Scientist: The target is an Hpt domain-containing protein from Panacibacter, possibly just one domain of it, with this sequence: MTPDAQLYNLGQLKEIDDNEDFILQVITIFLETVPSNAEALVKACAEKDWEQVYFFAHKIKANVTLLSMDMITEDVKFVEQSAKNRININMIADKVNFIDGIIKNAAGQMKKDFDFK

The starting binder is a nanobody, numbered straight along its chain rather than by an antibody scheme: QVQLQESGGGLVQAGGSLRLSCAVSGITSPILLTYWYRQAPGKQRELVAIILSNGDTKYADSAKGRFTISRDNTKNTVYLQMDNLKPEDTAVYYCNAFIDSEKYWGQGTQVTVSS

Predicted structure:
Amino acid sequence: MTPDAQLYNLGQLKEIDDNEDFILQVITIFLETVPSNAEALVKACAEKDWEQVYFFAHKIKANVTLLSMDMITEDVKFVEQSAKNRININMIADKVNFIDGIIKNAAGQMKKDFDFK
Amino acid sequence: QVQLQESGGGLVQAGGSLRLSCAVSGITSPILLTYWYRQAPGKQRELVAIILSNGDTKYADSAKGRFTISRDNTKNTVYLQMDNLKPEDTAVYYCNAFIDSEKYWGQGTQVTVSS
Repeated sequence: MTPDAQLYNLGQLKEIDDNEDFILQVITIFLETVPSNAEALVKACAEKDWEQVYFFAHKIKANVTLLSMDMITEDVKFVEQSAKNRININMIADKVNFIDGIIKNAAGQMKKDFDFK
Repeated sequence: QVQLQESGGGLVQAGGSLRLSCAVSGITSPILLTYWYRQAPGKQRELVAIILSNGDTKYADSAKGRFTISRDNTKNTVYLQMDNLKPEDTAVYYCNAFIDSEKYWGQGTQVTVSS
């Protein structure tokens, strides 16, 4: 993967509303909530707290879907459903770690793209 | 067919409250995102509040501390509770919803705050 690969896409947001403030506020929601929710997801998974894994995967799913983060969307859905139903538990940890890594990198791209510091 | 109806606007004295409703009907998919914007005559439209399907919210600076966006998923209705209203809040308020890759909006509801 090249360091320039874009991990999120504004296409869906711009179809909703191309107003710059609307887009900025949605990006701001991501930056304020999703990295910390991903860290909590990793922690919940390490503690085998499947109710909390479900909760944080569900929280993350909304933002990931809205920003078209295709690299992790199916993994987030898998983690959410698997934790909810207590199935495929042995597959959750690797996916959670991958999700967290992608979210951290995407947050960095957003901060650079929208000139946040 | 998906329909989006705003209601709850009206005339109110400064310091008063109104609750706007954004009712969505005809859907088979969850609402991914709902937001309110407003537009006063001769001014650019202004984002007021956003609510995502997961319950996360964001408010414009002009709305923080006075307005609350909330959702009742059993009625597919989003509310904007507006407290401590000021004359500068006078505008037509519009609700937008994004559902299953499509956007929907209503005709707006007038809010008039007299001094």

How does it sit?

Colleague: It lies against a mostly helical surface. Its Leu32, Leu33, Ile50 and Leu52 cover a hydrophobic patch formed by the target's Phe22, Ile29 and Leu66, while Phe98 and Lys103 in CDR3 rest on the target's Ile16. The binder's Arg45, Asp56 and Lys58 form salt bridges with the target's Asp17, Lys59 and Glu32, respectively. All the structures and binding effects we discuss come from computation, not measurement.

Scientist: What happens with leucine in place of Tyr35 and phenylalanine in place of Leu52?

Colleague: Tyr35, in CDR1, contacts the target's Ile16 and Phe22 and hydrogen-bonds to its Asp17. Leu52, in CDR2, touches the target's Ile29 and Leu66. This mutant ranks far lower, with no reliable placement on the target. Losing the hydroxyl or crowding the patch with a ring could each be responsible.

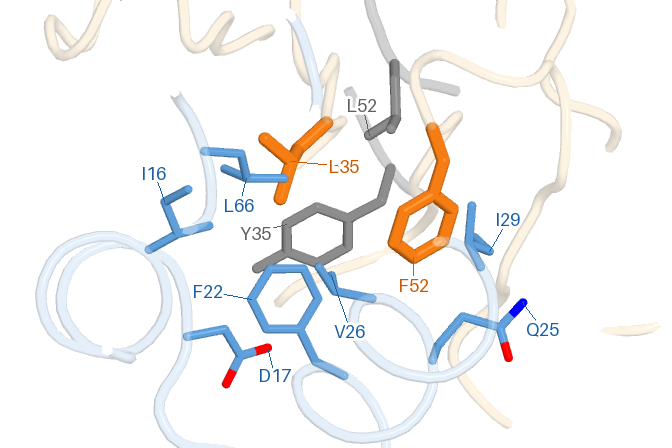
Leucine in place of Tyr35 and phenylalanine in place of Leu52, near the target's Asp17, Phe22, Ile29 and Leu66, with old side chains gray, new ones orange and target residues blue. Here and below, any dashes link polar atoms that lie close in one sampled model; only those that persist from model to model count as bonds in the text.

Scientist: And isoleucine in place of Leu52, asparagine in place of Lys58 and tyrosine in place of Phe98?

Colleague: Leu52 sits on the patch, Lys58 lies across the target's Gln25, Thr28 and Ile29 to reach Glu32, and Phe98 touches its Gln12 and Ile16. The modelled interface improves, and this becomes the working design. Ile52 and Tyr98 keep their predecessors' partners, Asn58 gives up Thr28 and the salt bridge, and the binder's Asn54 gains a hydrogen bond to the target's Asn63. Neighboring contacts grow too, suggesting a snugger fit, though no single substitution can take the credit.

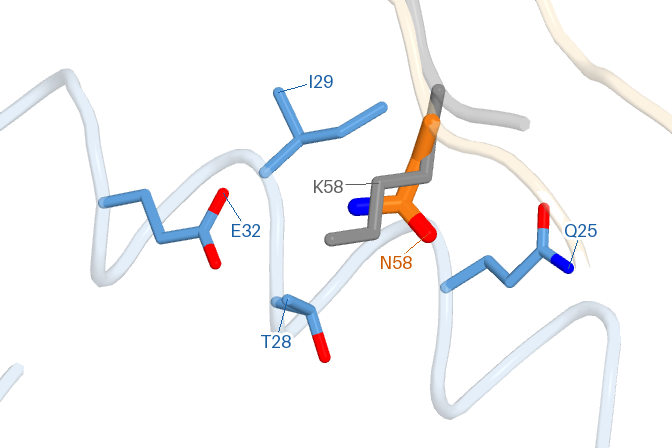
Asparagine in place of Lys58, beside the target's Gln25, Thr28, Ile29 and Glu32.

Scientist: What about proline in place of Leu32 and methionine in place of Ile52?

Colleague: Both original residues touch the target's Leu66, and Ile52 also meets its Ile29. The pair is computed to be unfavorable. Met52 additionally reaches the target's Asn63, but Pro32 makes no lasting contact, and Asp56 loses a hydrogen bond to the target's Thr33. Proline may leave Leu66 less covered or distort CDR1.

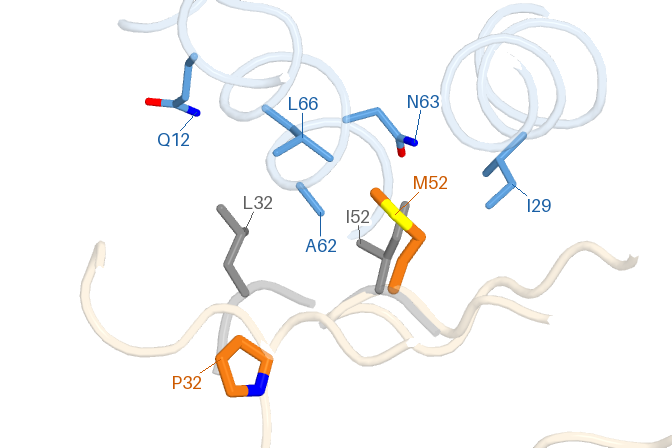
Methionine in place of Ile52 and proline in place of Leu32, with the target's Ile29, Asn63 and Leu66.

Scientist: Suppose we put isoleucine in place of Asn54 and serine in place of Asp56.

Colleague: In CDR2, Asn54 hydrogen-bonds to the target's Asn63 and Lys59 backbone, while Asp56 bonds to its Thr33 and pairs with the Lys59 charge. The modelled interface deteriorates sharply. Ile54 touches the target's His58 instead, and Ser56 only grazes its neighbors. Dismantling that polar network is the likely cost.

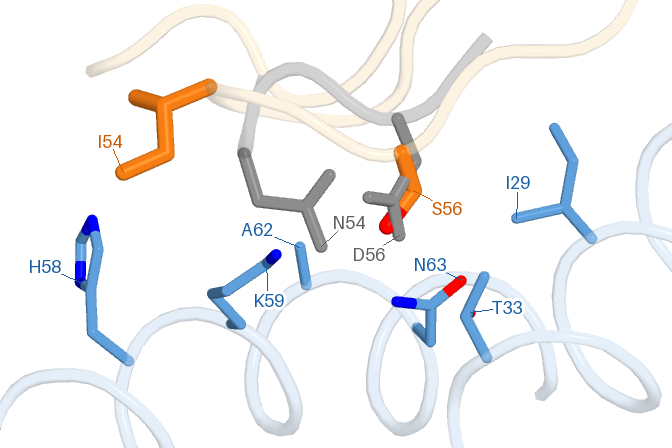
Isoleucine in place of Asn54 and serine in place of Asp56, near the target's Thr33, His58, Lys59 and Asn63.

Scientist: How about valine in place of Leu33 and phenylalanine in place of Lys103?

Colleague: Leu33 spans the target's Phe22 and Leu66, and Lys103 leans on its Ile16. This mutant comes out far behind in the prediction. The shorter Val33 loses Phe22, while Phe103 still touches Ile16. Thinner packing may contribute, but so might removing the lysine's charge near the target's acidic Glu15 and Asp17.

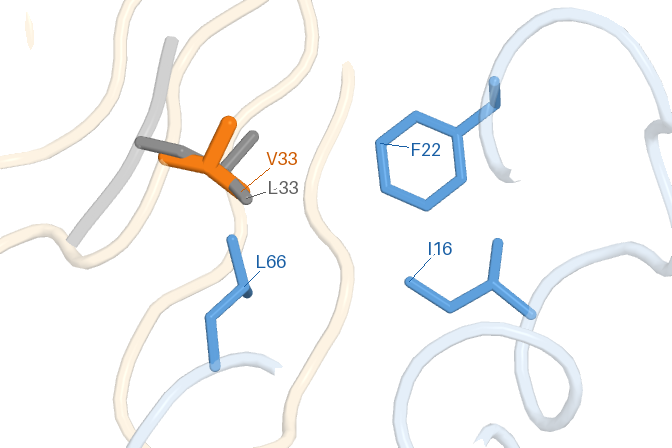
Valine in place of Leu33, with the target's Ile16, Phe22 and Leu66.

Scientist: And phenylalanine in place of Ser53 with leucine in place of Tyr59?

Colleague: These CDR2 residues only brush the target, at Ala62 and Gln25 respectively. The mutant ranks lower. Phe53 settles against the target's His58 and Ala62, and Leu59 stays peripheral, but Asn54 loses its bond to the target's Asn63. The ring may gain its contacts by nudging the loop out of position.

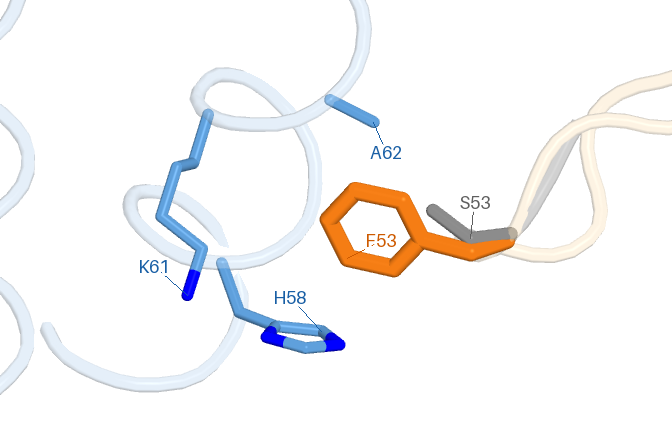
Phenylalanine in place of Ser53, beside the target's His58, Lys61 and Ala62.

Scientist: What do isoleucine in place of Leu32 and tyrosine in place of Lys103 do?

Colleague: The originals touch the target's Leu66 and Ile16, respectively. The change is predicted to impair binding. Both replacements keep those partners, though Tyr98 slips off the target's Gln12. The contacts explain little here.

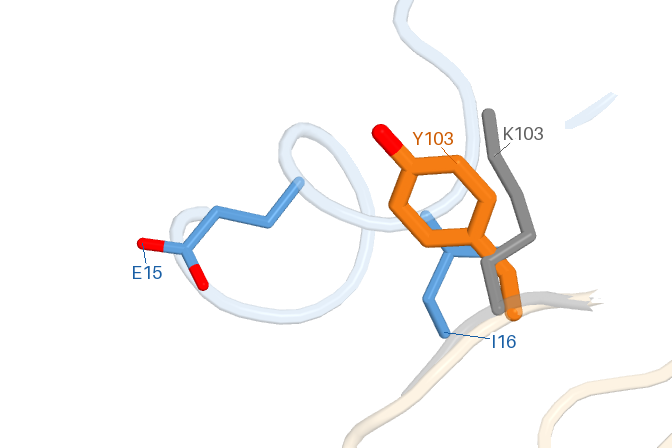
Tyrosine in place of Lys103, near the target's Glu15 and Ile16.

Scientist: What about glycine in place of Asn54 and valine in place of Ile99?

Colleague: Asn54 holds the target's Lys59, Ala62 and Asn63, whereas Ile99 in CDR3 has no steady partner. The prediction is essentially unchanged, so the working design stays. Val99 also sits clear of the target. Gly54 bonds to Lys59 through its backbone, and the binder's Leu32, Leu33 and Ile50 pick up packing, perhaps offsetting the missing side chain.

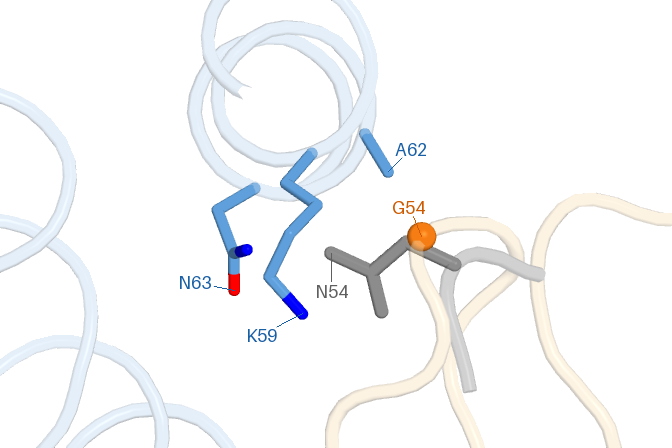
Glycine in place of Asn54, with the target's Lys59, Ala62 and Asn63.

Scientist: And glutamate in place of Leu32 with aspartate in place of Asn54?

Colleague: Leu32 covers the target's Leu66, and Asn54 bonds to its Lys59 and Asn63. The mutant comes out behind in the prediction. Asp54 adds a salt bridge to Lys59, but Glu32 on the binder finds no stable partner. A carboxylate is probably a poor cover for leucine, and the new bridge may add little with Asp56 already there.

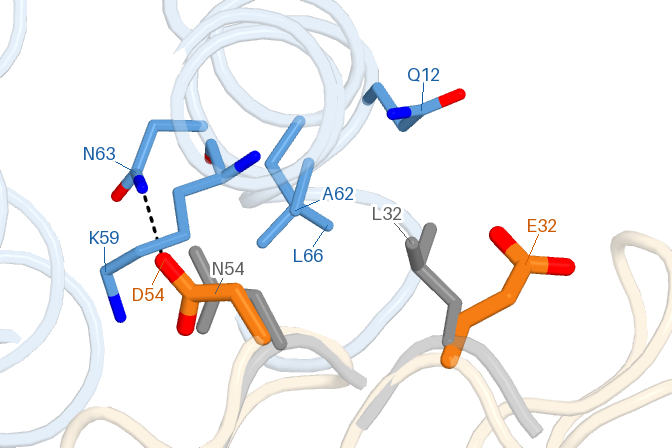
Aspartate in place of Asn54 and glutamate in place of Leu32, near the target's Lys59, Asn63 and Leu66.

Scientist: How does the binder fare with leucine in place of Asp56 and phenylalanine in place of Tyr59?

Colleague: Asp56 touches the target's Ile29 and bonds to its Thr33 and Lys59, while Tyr59 skims its Gln25. This is computed to be strongly unfavorable. Leu56 touches the same residues but can form neither a side-chain hydrogen bond nor a salt bridge. Since Phe59 remains marginal, the lost carboxylate is the likelier cause.

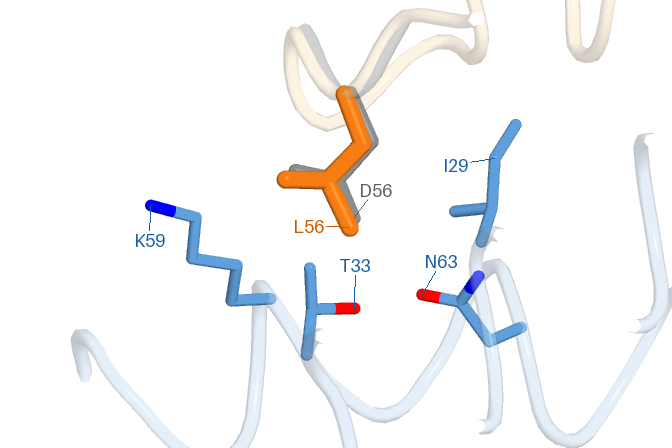
Leucine in place of Asp56, among the target's Ile29, Thr33, Lys59 and Asn63.

Scientist: What about methionine in place of Leu32 and lysine in place of Asn58?

Colleague: Leu32 rests on the target's Leu66, and Asn58 on its Gln25 and Ile29. This mutant ranks higher and becomes the working design. Met32 keeps Leu66 and extends to the target's Thr65. Lys58, the starting residue, recovers the target's Thr28 and the salt bridge to Glu32. Both plausibly help, so the earlier gain may have come despite Asn58.

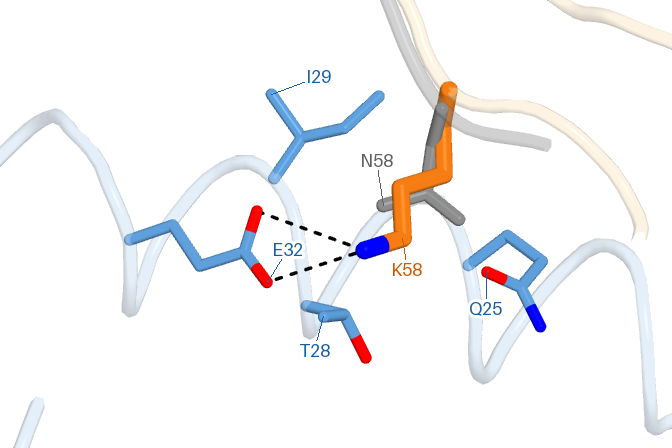
Lysine in place of Asn58, with the target's Gln25, Thr28, Ile29 and Glu32.

Scientist: Then aspartate in place of Lys58 and glycine in place of Lys103?

Colleague: Lys58 pairs with the target's Glu32, and Lys103 now both touches its Ile16 and bonds to that residue's backbone. The mutant ranks far lower, and no dependable binding arrangement emerges. Asp58 would bring negative charge toward Glu32, and glycine has no side chain to offer Ile16, so either could be at fault.

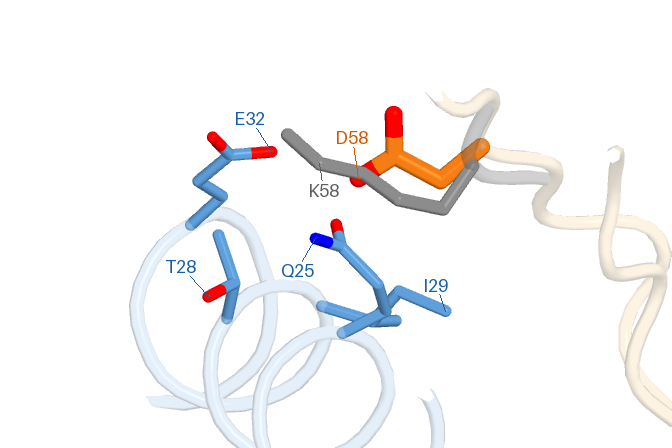
Aspartate in place of Lys58, laid onto the working design's pose beside the target's Gln25, Thr28, Ile29 and Glu32.

Scientist: And aspartate in place of Asn54 with phenylalanine in place of Tyr98?

Colleague: Asn54 bonds to the target's Asn63 and Lys59 backbone, and Tyr98 now hydrogen-bonds to its Gln12. The modelled interface deteriorates greatly. Asp54 keeps Asn63 but loses the backbone bond and the target's Ala62, and forms no salt bridge this time. Phe98 still packs but cannot bond to Gln12. Losses at both sites may add up.

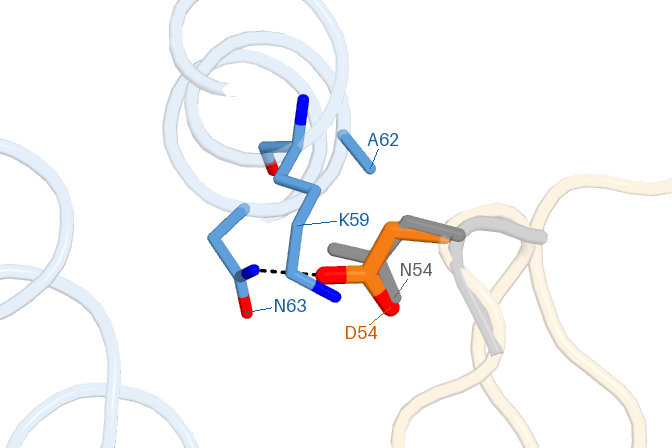
Aspartate in place of Asn54, near the target's Lys59, Ala62 and Asn63.

Scientist: What happens with leucine in place of Thr57 and tryptophan in place of Tyr98?

Colleague: Thr57, in CDR2, just skims the target's Ile29, while Tyr98 lies on its Gln12 and Ile16. The pair is predicted to improve binding and is carried forward. Trp98 keeps the Gln12 hydrogen bond and spreads onto the target's Glu15, so its larger ring is an appealing explanation. Leu57 hardly touches the target, but it might help indirectly, since Asn54 and Asp56 both gain hydrogen bonds.

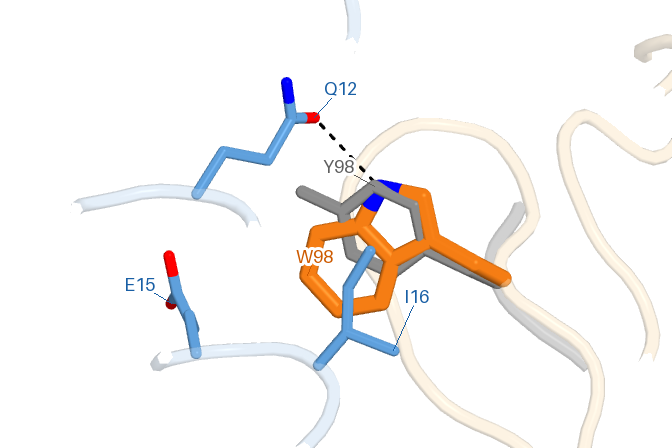
Tryptophan in place of Tyr98, against the target's Gln12, Glu15 and Ile16.

Scientist: How about threonine in place of Leu33 and glycine in place of Asn54?

Colleague: Leu33 covers the target's Phe22 and Leu66, and Asn54 grips its Lys59 and Asn63. The mutant falls far behind in the prediction, and the binder sits differently. Thr33 now meets the target's Thr28 and Glu32, while Gly54 has no steady contact. Glycine was tolerated earlier, so a polar residue on the patch, or weakening both sites together, may be the trouble.

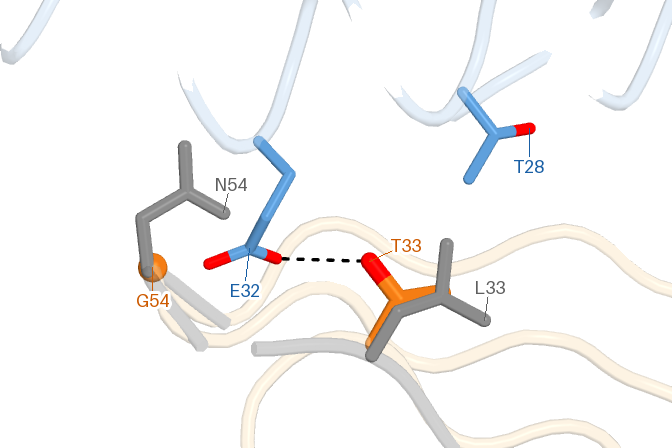
Threonine in place of Leu33 and glycine in place of Asn54, with the old binder laid onto the new pose near the target's Thr28 and Glu32.

Scientist: And alanine in place of Leu33 with arginine in place of Lys58?

Colleague: Leu33 sits on that same patch, and Lys58 bridges to the target's Glu32. The mutant ranks about level, so the working design is kept. Ala33 loses touch with the target, and Trp98 loses its Gln12 bond and Glu15 contact. However, Arg58 keeps the bridge and bonds to the target's Gln25, and the binder's Tyr37 engages its Asp17. These gains may compensate, and evidently Leu33 is not indispensable.

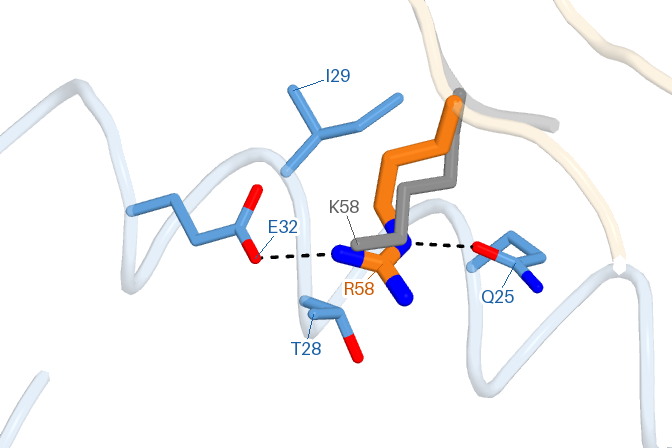
Arginine in place of Lys58, with the target's Gln25, Thr28, Ile29 and Glu32.

Scientist: Which design is best overall?

Colleague: The one with methionine in place of Leu32, isoleucine in place of Leu52, leucine in place of Thr57 and tryptophan in place of Phe98. It ranks far above the start, with a confidently predicted interface: QVQLQESGGGLVQAGGSLRLSCAVSGITSPIMLTYWYRQAPGKQRELVAIIISNGDLKYADSAKGRFTISRDNTKNTVYLQMDNLKPEDTAVYYCNAWIDSEKYWGQGTQVTVSS

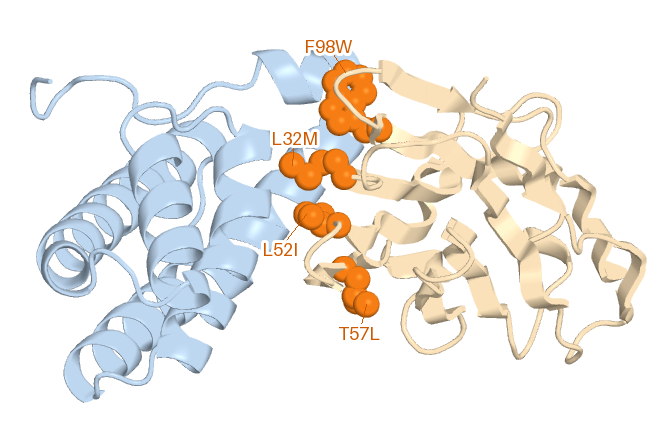
The whole final complex, with the target pale blue, the binder pale orange and side chains that differ from the start as orange spheres.

Scientist: So what does this target want from a binder?

Colleague: The predictions favor aliphatic side chains over its Phe22, Ile29 and Leu66, here Met32, Leu33, Ile50 and Ile52. Around that patch they favor matched polar groups: the binder's Tyr35 and Arg45 for the target's Asp17, Asn54 and especially Asp56 for its Lys59 and Asn63 region, and lysine or arginine at 58 for its Glu32. Near the target's Gln12 and Ile16, they favor a large aromatic at 98 that can also hydrogen-bond, with lysine kept at 103.

They disfavor mutants with proline or glutamate at 32, threonine or valine at 33, aromatic rings at 52, 53 or 103, isoleucine or aspartate at 54, no carboxylate at 56, or an acid at 58. Because the substitutions always came in groups, each of these preferences remains an inference.